The target is the single-stranded DNA-binding protein of an Altiarchaeales archaeon.

Target sequence: MARNIEMKCSELRPKMKNIKITFKVVSTDEAHEVKGKSDNTKHHVMDAVVGDETGMITLTLWDDDIEKISLGKTYELTNGYAGVFKGQMRLNIGKYGSLTEVEDPEFKVDESKNFSEEVHEKYDRRNQGRRQLYGSGSFWPG

Starting minibinder: MESLSFDEKLELADALLERAEKQGASLSVPNSIDSIKREAIDAQGDDDFNEELSEDIREAIELLKQ

Computed backbone of the complex, before any changes:
């Protein structure tokens, strides 16, 4: 396990798993409610803009995780996931990710770009003709 | 996948998450499936995201094949 290798916001790629990254919270949005139609469960979701010296990214927080962050504080995320929404990356904690407050590191956030604003055309299904298949074709002969 | 409704895909993602939790070699696989499920809940009813969910489910199945 490459626990000591930390990613920077500029290094995140769509659908990357097991992310370890340190970031400062730049802003938070208002939480909103969503209701799972199939399970009828109410959830609270909040987007936050976080960043490091390479830029910013949107972090999506669910339920109890919303209360774990504060503006201006610095956190280390381990086992994070870079999800994709309409071709745009969003960082996620997930059920098995961990967020820990850490000392303010020696960086200042580069607020000139937010990597979640980029549309990665290979993941934008609205106009994509075909396949950004992960890996080679079928492994199974059948 | 093309024949499954959005709700049926969510139920499948739940089942895959349970399997990943019981058999995964690391927590990164179940965490990615959980994150995909959460994004799908946030995107409910949007046809553009229904296809993204299909692709994510196919990836999850591939990760769980042994």
């Amino acid at each position: 396990m490459a626990r000591n290798i930390e990613m920077k916001c500029s290094e995140l790629r769509p659908k990357m798993k097991n992310i370890k990254i340190t970031f400062k919270v730049v802003s938070t949005d208002e939480a909103h409610e969503v209701k799972g139609k199939s399970d009828n469960t109410k959830h609270h979701v909040m987007d936050a803009v976080v960043g490091d010296e390479t830029g910013m990214i949107t972090l999506t927080l669910w339920d109890d995780d919303i209360e774990k962050i504060s503006l201006g504080k610095t956190y280390e995320l381990t086992n994070g996931y870079a999800g994709v929404f309409k071709g745009q990356m969003r960082l996620n904690i997930g059920k098995y990710g961990s967020l820990t407050e850490v000392e303010d590191p020696e960086f200042k956030v580069d607020e000139s770009k937010n990597f979640s604003e980029e549309v990665h055309e290979k993941y934008d299904r609205r106009n994509q003709g075909r396949r950004q298949l992960y890996g080679s074709g079928s492994f199974w002969p059948g | 996948m093309e024949s499954l409704s959005f709700d049926e895909k969510l139920e499948l993602a739940d089942a895959l998450l349970e399997r990943a939790e019981k058999q995964g070699a690391s927590l990164s696989v179940p965490n990615s499936i959980d994150s995909i499920k959460r994004e799908a809940i946030d995107a409910q009813g949007d046809d553009d995201f229904n296809e993204e969910l299909s692709e994510d489910i196919r990836e999850a199945i591939e990760l769980l094949k042994q």

All structures and binding effects here are inferred by computation, not observed in experiments.

Our reference, the best design so far, begins as the starting binder. Its Glu21 forms a salt bridge with target Lys95 and hydrogen-bonds to Tyr96, while its Asp34 bonds to the Lys95 backbone. What is the verdict on Glu21Tyr/Asp34Thr?

Prediction: Unfavorable, with much weaker binding. No reliable pose emerges, perhaps because both acids beside the lysine are gone.

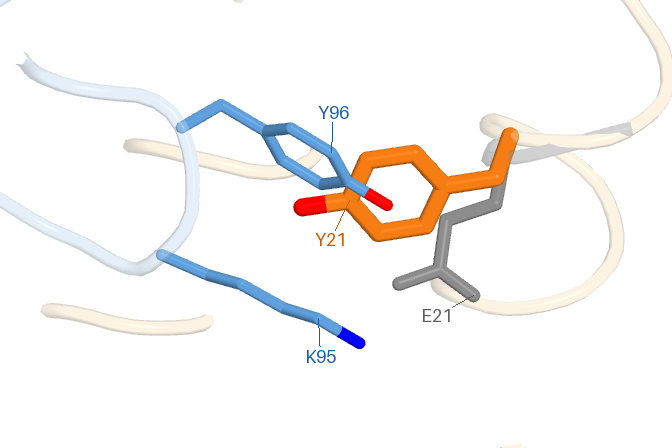
Glu21Tyr overlaid on the reference pose, with the old side chain gray, the new one orange, and target Lys95 and Tyr96 blue. In every panel, a dashed line is a polar contact in that particular model; only those that persist from model to model count as bonds in the text.

In binder helix 3, Glu55 grazes target Arg125 and Glu59 pairs with target Lys15. Does Glu55Asp/Glu59Arg bind better?

Prediction: No, it binds worse. Its placement is uncertain, but arginine plausibly repels the lysine that glutamate attracts.

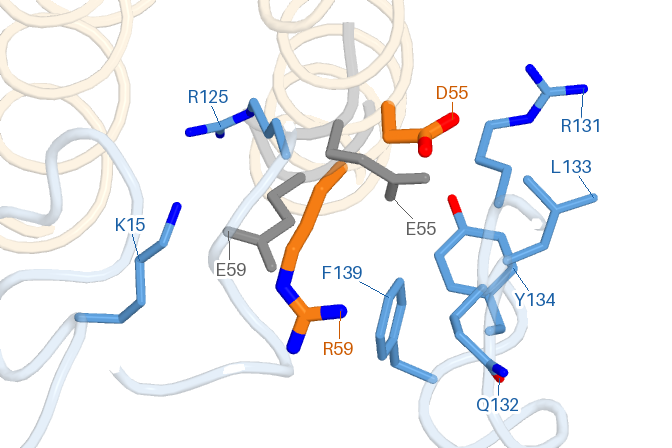
Glu55Asp/Glu59Arg, with target residues including Lys15 and Arg125.

In binder helix 2, Arg38 lies against target Trp62 and Gly94, and Ala43 just reaches target Phe85. Should Arg38Ala/Ala43Lys keep, gain or lose binding?

Prediction: It likely loses a great deal. No dependable complex forms; alanine may be too short to cover the tryptophan, or lysine may crowd the phenylalanine.

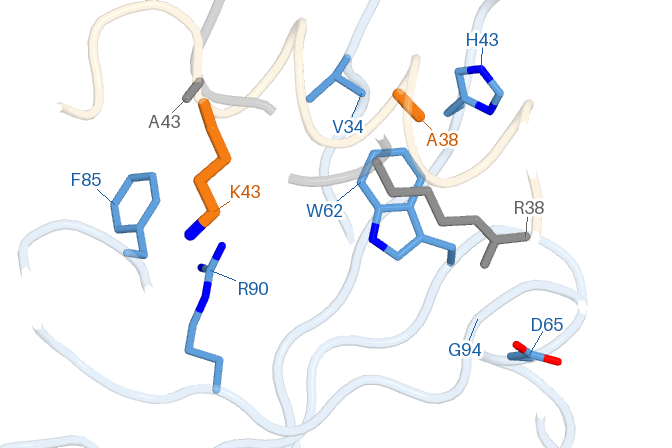
Arg38Ala/Ala43Lys overlaid on the reference pose, with target Trp62, Phe85 and Gly94.

The binder's Ser28 rests on target Asn18, and its Ile36 on target Tyr81. Would Ser28Asp/Ile36Leu be an upgrade?

Prediction: No, a large downgrade. With the pose unresolved, contacts cannot tell us whether the added charge or the altered branching matters.

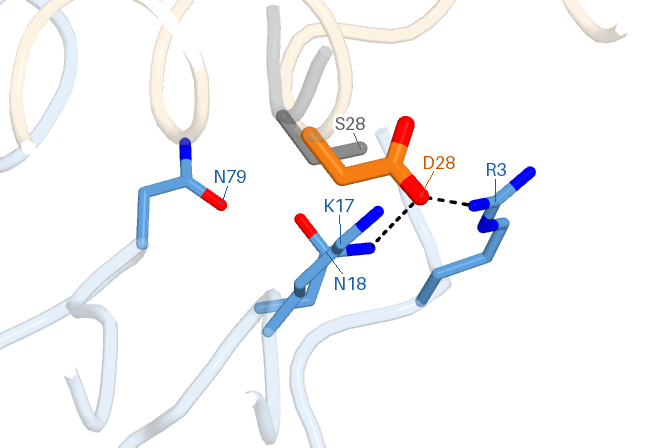
Ser28Asp, with target Lys17, Asn18 and Asn79.

Binder Glu21 holds target Lys95 and Tyr96, whereas binder Lys65 has no lasting partner. Does Glu21Lys/Lys65Phe raise binding?

Prediction: It doesn't; it lowers it. The binder finds no settled position. Both designs replacing Glu21 suffer, suggesting that its salt bridge matters.

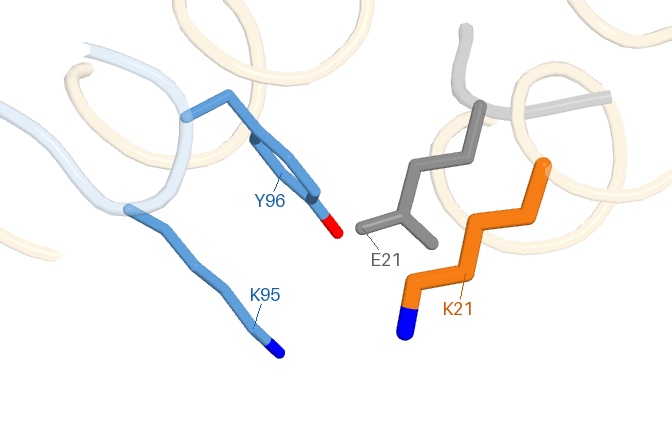
Glu21Lys, with target Lys95 and Tyr96.

Binder Arg38 and Ile41 both lean on target Trp62. What is the verdict on Arg38Gln/Ile41Pro?

Prediction: Unfavorable, with far weaker binding. No clear pose results. Both swaps may uncover the tryptophan, and proline probably distorts the helix.

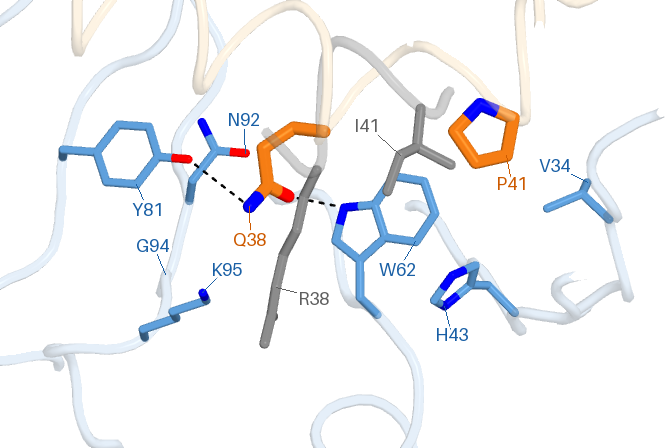
Arg38Gln/Ile41Pro, with target Val34, Trp62 and Gly94.

Binder Asn31 hydrogen-bonds to the target backbone at Asn79, Ile93, Lys95, Tyr96 and Gly97; binder Glu39 bonds to target Asn92. Does Asn31Tyr/Glu39Val improve binding?

Prediction: No, it binds much worse. The geometry is uncertain, but a bulky ring is unlikely to reproduce the small amide's bonds, and valine's side chain offers none.

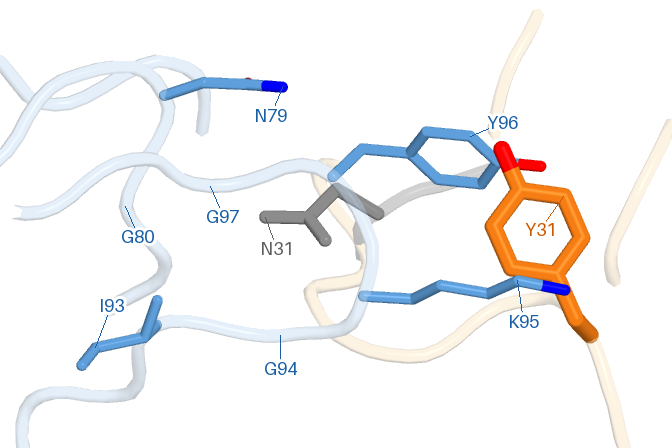
Asn31Tyr overlaid on the reference pose, with target Asn79 and Ile93 through Gly97.

The binder's Ile36 meets target Tyr81, a turn away from its Glu39 bond with target Asn92. Do we expect Ile36Glu/Glu39Asp to keep, gain or lose binding?

Prediction: A heavy loss is likely. The design has no trustworthy pose. A charge may suit the aromatic surface poorly, and aspartate has less reach than glutamate.

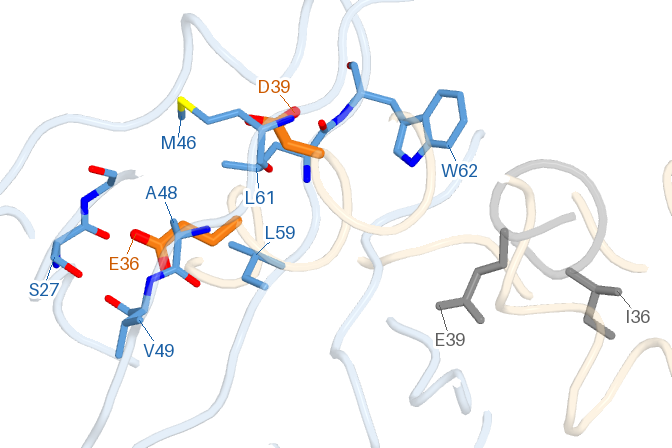
Ile36Glu/Glu39Asp overlaid on the reference pose, with target residues including Leu59, Leu61 and Trp62.

Binder Leu27 touches target Tyr96 and bonds through its backbone to Asn79, beside the network around binder Asn31. Suppose we make Leu27Phe/Asn31Asp: is that an upgrade?

Prediction: No, a steep downgrade. Docking becomes uncertain, possibly because aspartate, despite its similar shape, cannot donate hydrogen bonds to backbone carbonyls. The larger phenylalanine may contribute too.

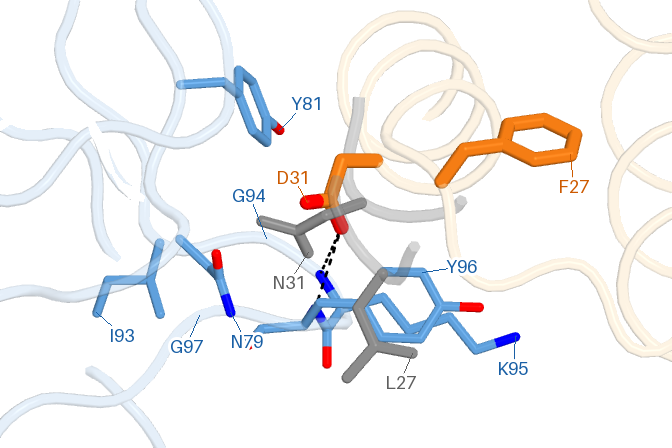
Leu27Phe/Asn31Asp, with target Asn79, Tyr81 and Tyr96.

Binder Glu39 bonds to target Asn92, and Gln44, in a binder loop, to the backbone of target Lys35 and Lys37. Does Glu39Gln/Gln44Ile raise binding?

Prediction: It doesn't; it lowers it sharply. No convincing arrangement appears. Isoleucine lacks glutamine's amide, which may release the loop.

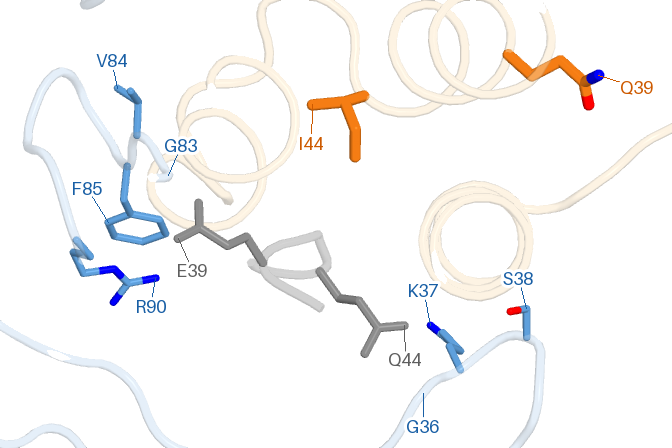
Glu39Gln/Gln44Ile overlaid on the reference pose, with target Lys37, Phe85 and Arg90.

Binder Ser32 sits against target Lys17 and Tyr81, and binder Phe49 against target Phe85. What is the verdict on Ser32Phe/Phe49Tyr?

Prediction: Favorable, with much stronger binding, and this becomes the reference. Both positions keep their partners, while binder Glu59 moves its salt bridge from target Lys15 to Lys17. Phe32 plausibly buries more surface than serine, though the swaps' effects cannot be separated.

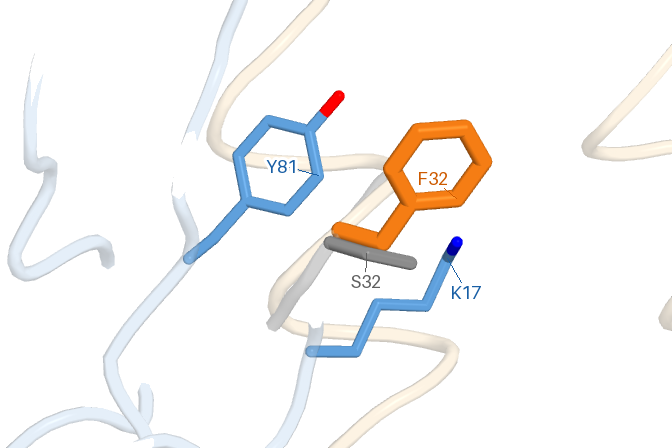
Ser32Phe, with target Lys17 and Tyr81.

Binder Ala43 now rests on target Phe85, and binder Glu59 pairs with target Lys17. Does Ala43Val/Glu59Asn bind better?

Prediction: No, far worse. Val43 still meets Phe85, but Asn59 only brushes Lys17. Other contacts rearrange, and binder Asp46 loses its salt bridge to target Lys86. The lost charge pairs probably outweigh some new packing nearby.

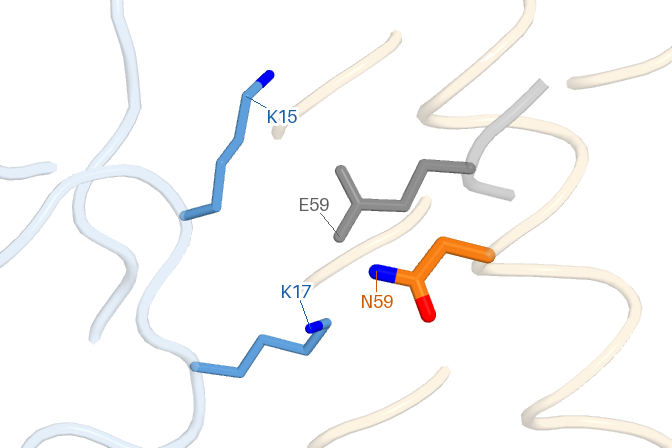
Glu59Asn, with target Lys15 and Lys17.

Binder Leu27 contacts target Asn79 and Tyr96, and binder Glu39 bonds to target Asn92. Will Leu27Ser/Glu39Pro keep, gain or lose binding?

Prediction: It likely loses a lot. Ser27 adds a bond to Asn79 but leaves Tyr96, Pro39 hardly reaches target Trp62 and Asn92, and binder Arg38 slips off target Gly94. Reduced packing and a strained helix are plausible causes.

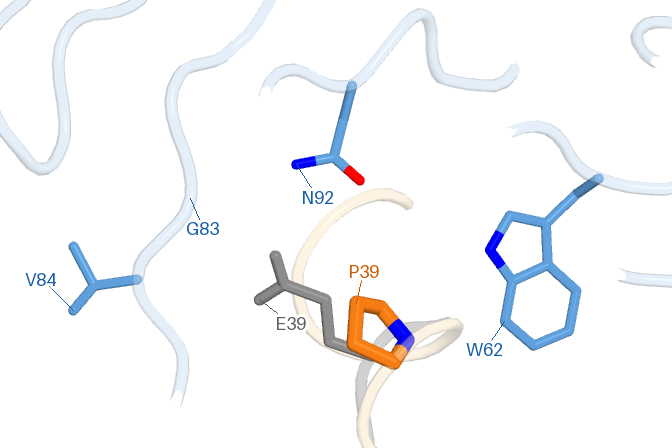
Glu39Pro, with target Trp62, Val84 and Asn92.

Binder Asp34 and Gln44 hydrogen-bond to the backbone of target Lys95 and Lys35, respectively. Would Asp34Gly/Gln44Leu be an upgrade?

Prediction: No, a major downgrade. The complex is poorly defined. Neither replacement can make those side-chain bonds, and glycine may loosen helix 2.

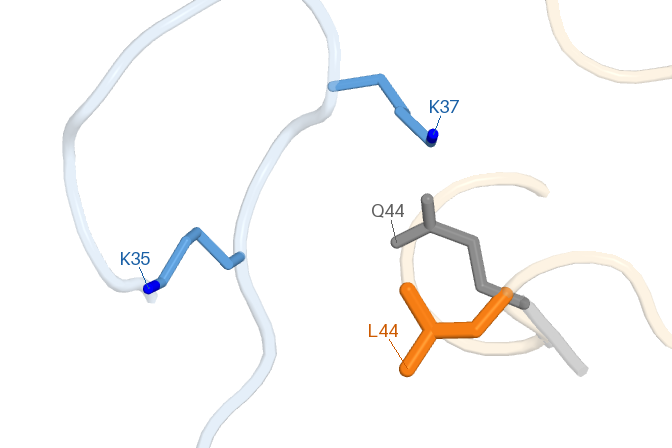
Gln44Leu overlaid on the reference pose, with target Lys35 and Lys37.

Binder Leu10, in helix 1, makes no consistent target contact, while binder Glu51 lies against target Arg125. Does Leu10Asp/Glu51Phe raise binding?

Prediction: It doesn't; it lowers it greatly. There is no reliable pose to explain why, although replacing leucine with a charge could destabilize the binder's own fold.

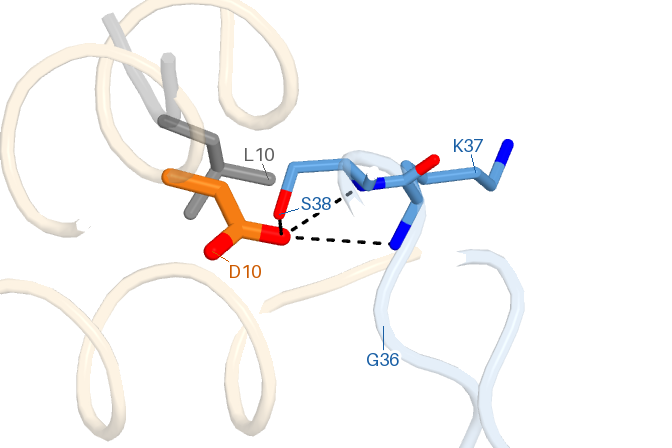
Leu10Asp, with target Gly36, Lys37 and Ser38.

Binder Ser28 touches target Asn18, and binder Asp56 forms a salt bridge with target Lys15. What is the verdict on Ser28Met/Asp56Asn?

Prediction: Favorable, with stronger binding, and both swaps join the reference. Met28 spans target Lys17 and Asn18, and Asn56 hydrogen-bonds to Lys15. Binder Glu39 gives up target Asn92 and, with binder Asp42, takes over from Tyr49 on target Phe85. Methionine's longer reach may supply useful packing.

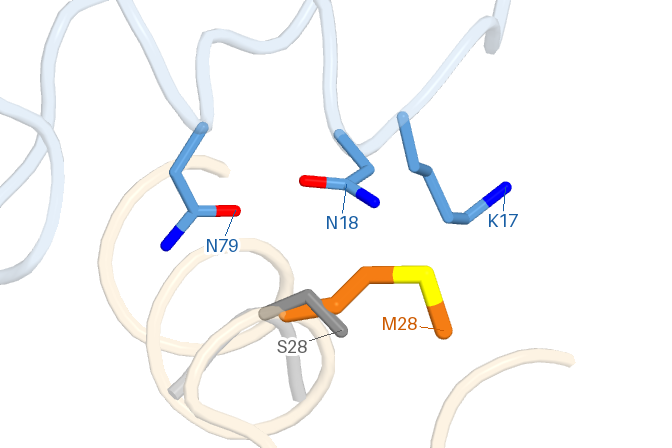
Ser28Met, with target Lys17, Asn18 and Asn79.

Binder Phe32 nestles against target Lys17 and Tyr81; binder Glu62 has no regular partner. Does Phe32Glu/Glu62Tyr improve binding?

Prediction: No, it binds much worse. No definite pose remains. Despite the nearby lysine, position 32 seems to prefer a ring to an acid, though Tyr62 could share the blame.

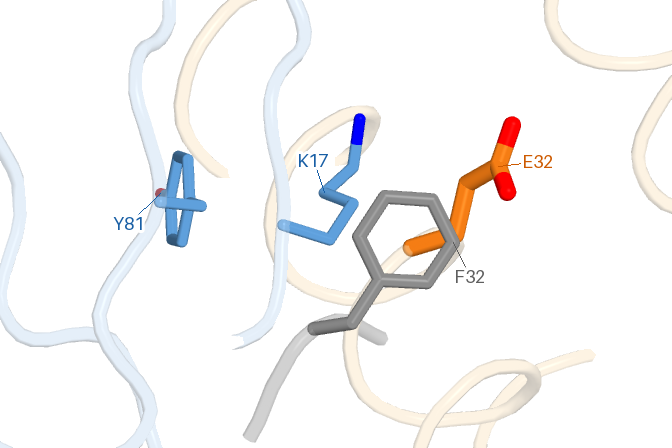
Phe32Glu, with target Lys17 and Tyr81.

Binder Pro30 lies on target Tyr96, and binder Asp42 on target Trp62 and Phe85. Should Pro30Met/Asp42Glu keep, gain or lose binding?

Prediction: It likely gains, and becomes the reference. Met30 retains Tyr96, while Glu42 keeps Phe85 and trades Trp62 for a salt bridge with target Arg90. Binder Tyr49 returns to Phe85, although binder Asn31 sheds some contacts and binder Ile36 leaves target Tyr81. The longer acid and the removal of a helical proline may both help.

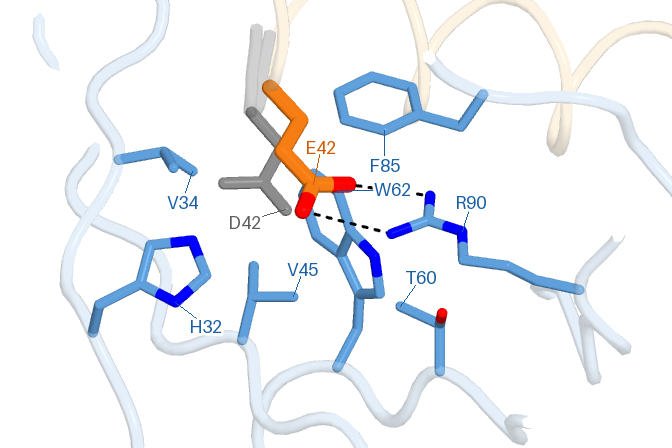
Asp42Glu, with target Trp62, Phe85 and Arg90.

The best design overall is Ser28Met/Pro30Met/Ser32Phe/Asp42Glu/Phe49Tyr/Asp56Asn, predicted to bind far better than the start through a confidently modelled interface.

Its sequence: MESLSFDEKLELADALLERAEKQGASLMVMNFIDSIKREAIEAQGDDDYNEELSENIREAIELLKQ

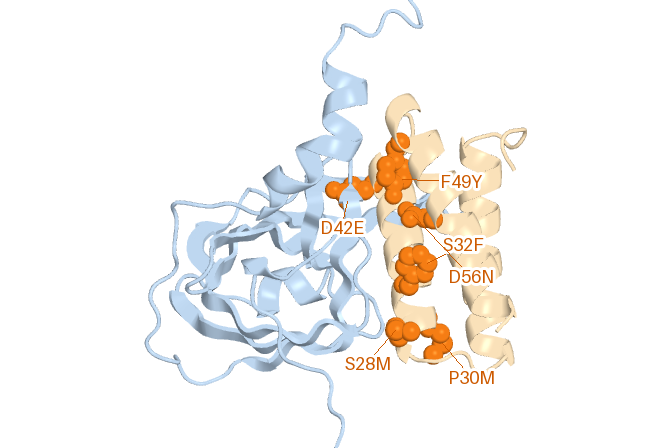
The whole final complex, with the target pale blue, the binder pale orange and the changed side chains as orange spheres.

So what does this target want? The predictions favor an interface carried by binder helix 2, with polar side chains gripping the target backbone: an amide at 31 and aspartate at 34 for the loop around Lys95, and glutamine at 44, just past the helix, for Lys35 and Lys37.

Around these anchors they favor ample packing: methionine at 28 and an aromatic ring at 32 for the target's Lys17, Asn18 and Tyr81 patch, methionine at 30 for its Tyr96, arginine at 38 and isoleucine at 41 for its Trp62, and an aromatic at 49 for its Phe85. Acids are favored where they reach a positive partner, with binder positions 21, 42 and 59 facing target Lys95, Arg90 and the Lys15 and Lys17 pair, respectively.

The predictions disfavor new prolines or glycine in helix 2, acids at binder positions 10, 28, 31, 32 and 36, and hydrophobic replacements for the backbone-binding amides. Because the swaps all come in pairs, each single-position preference remains an inference.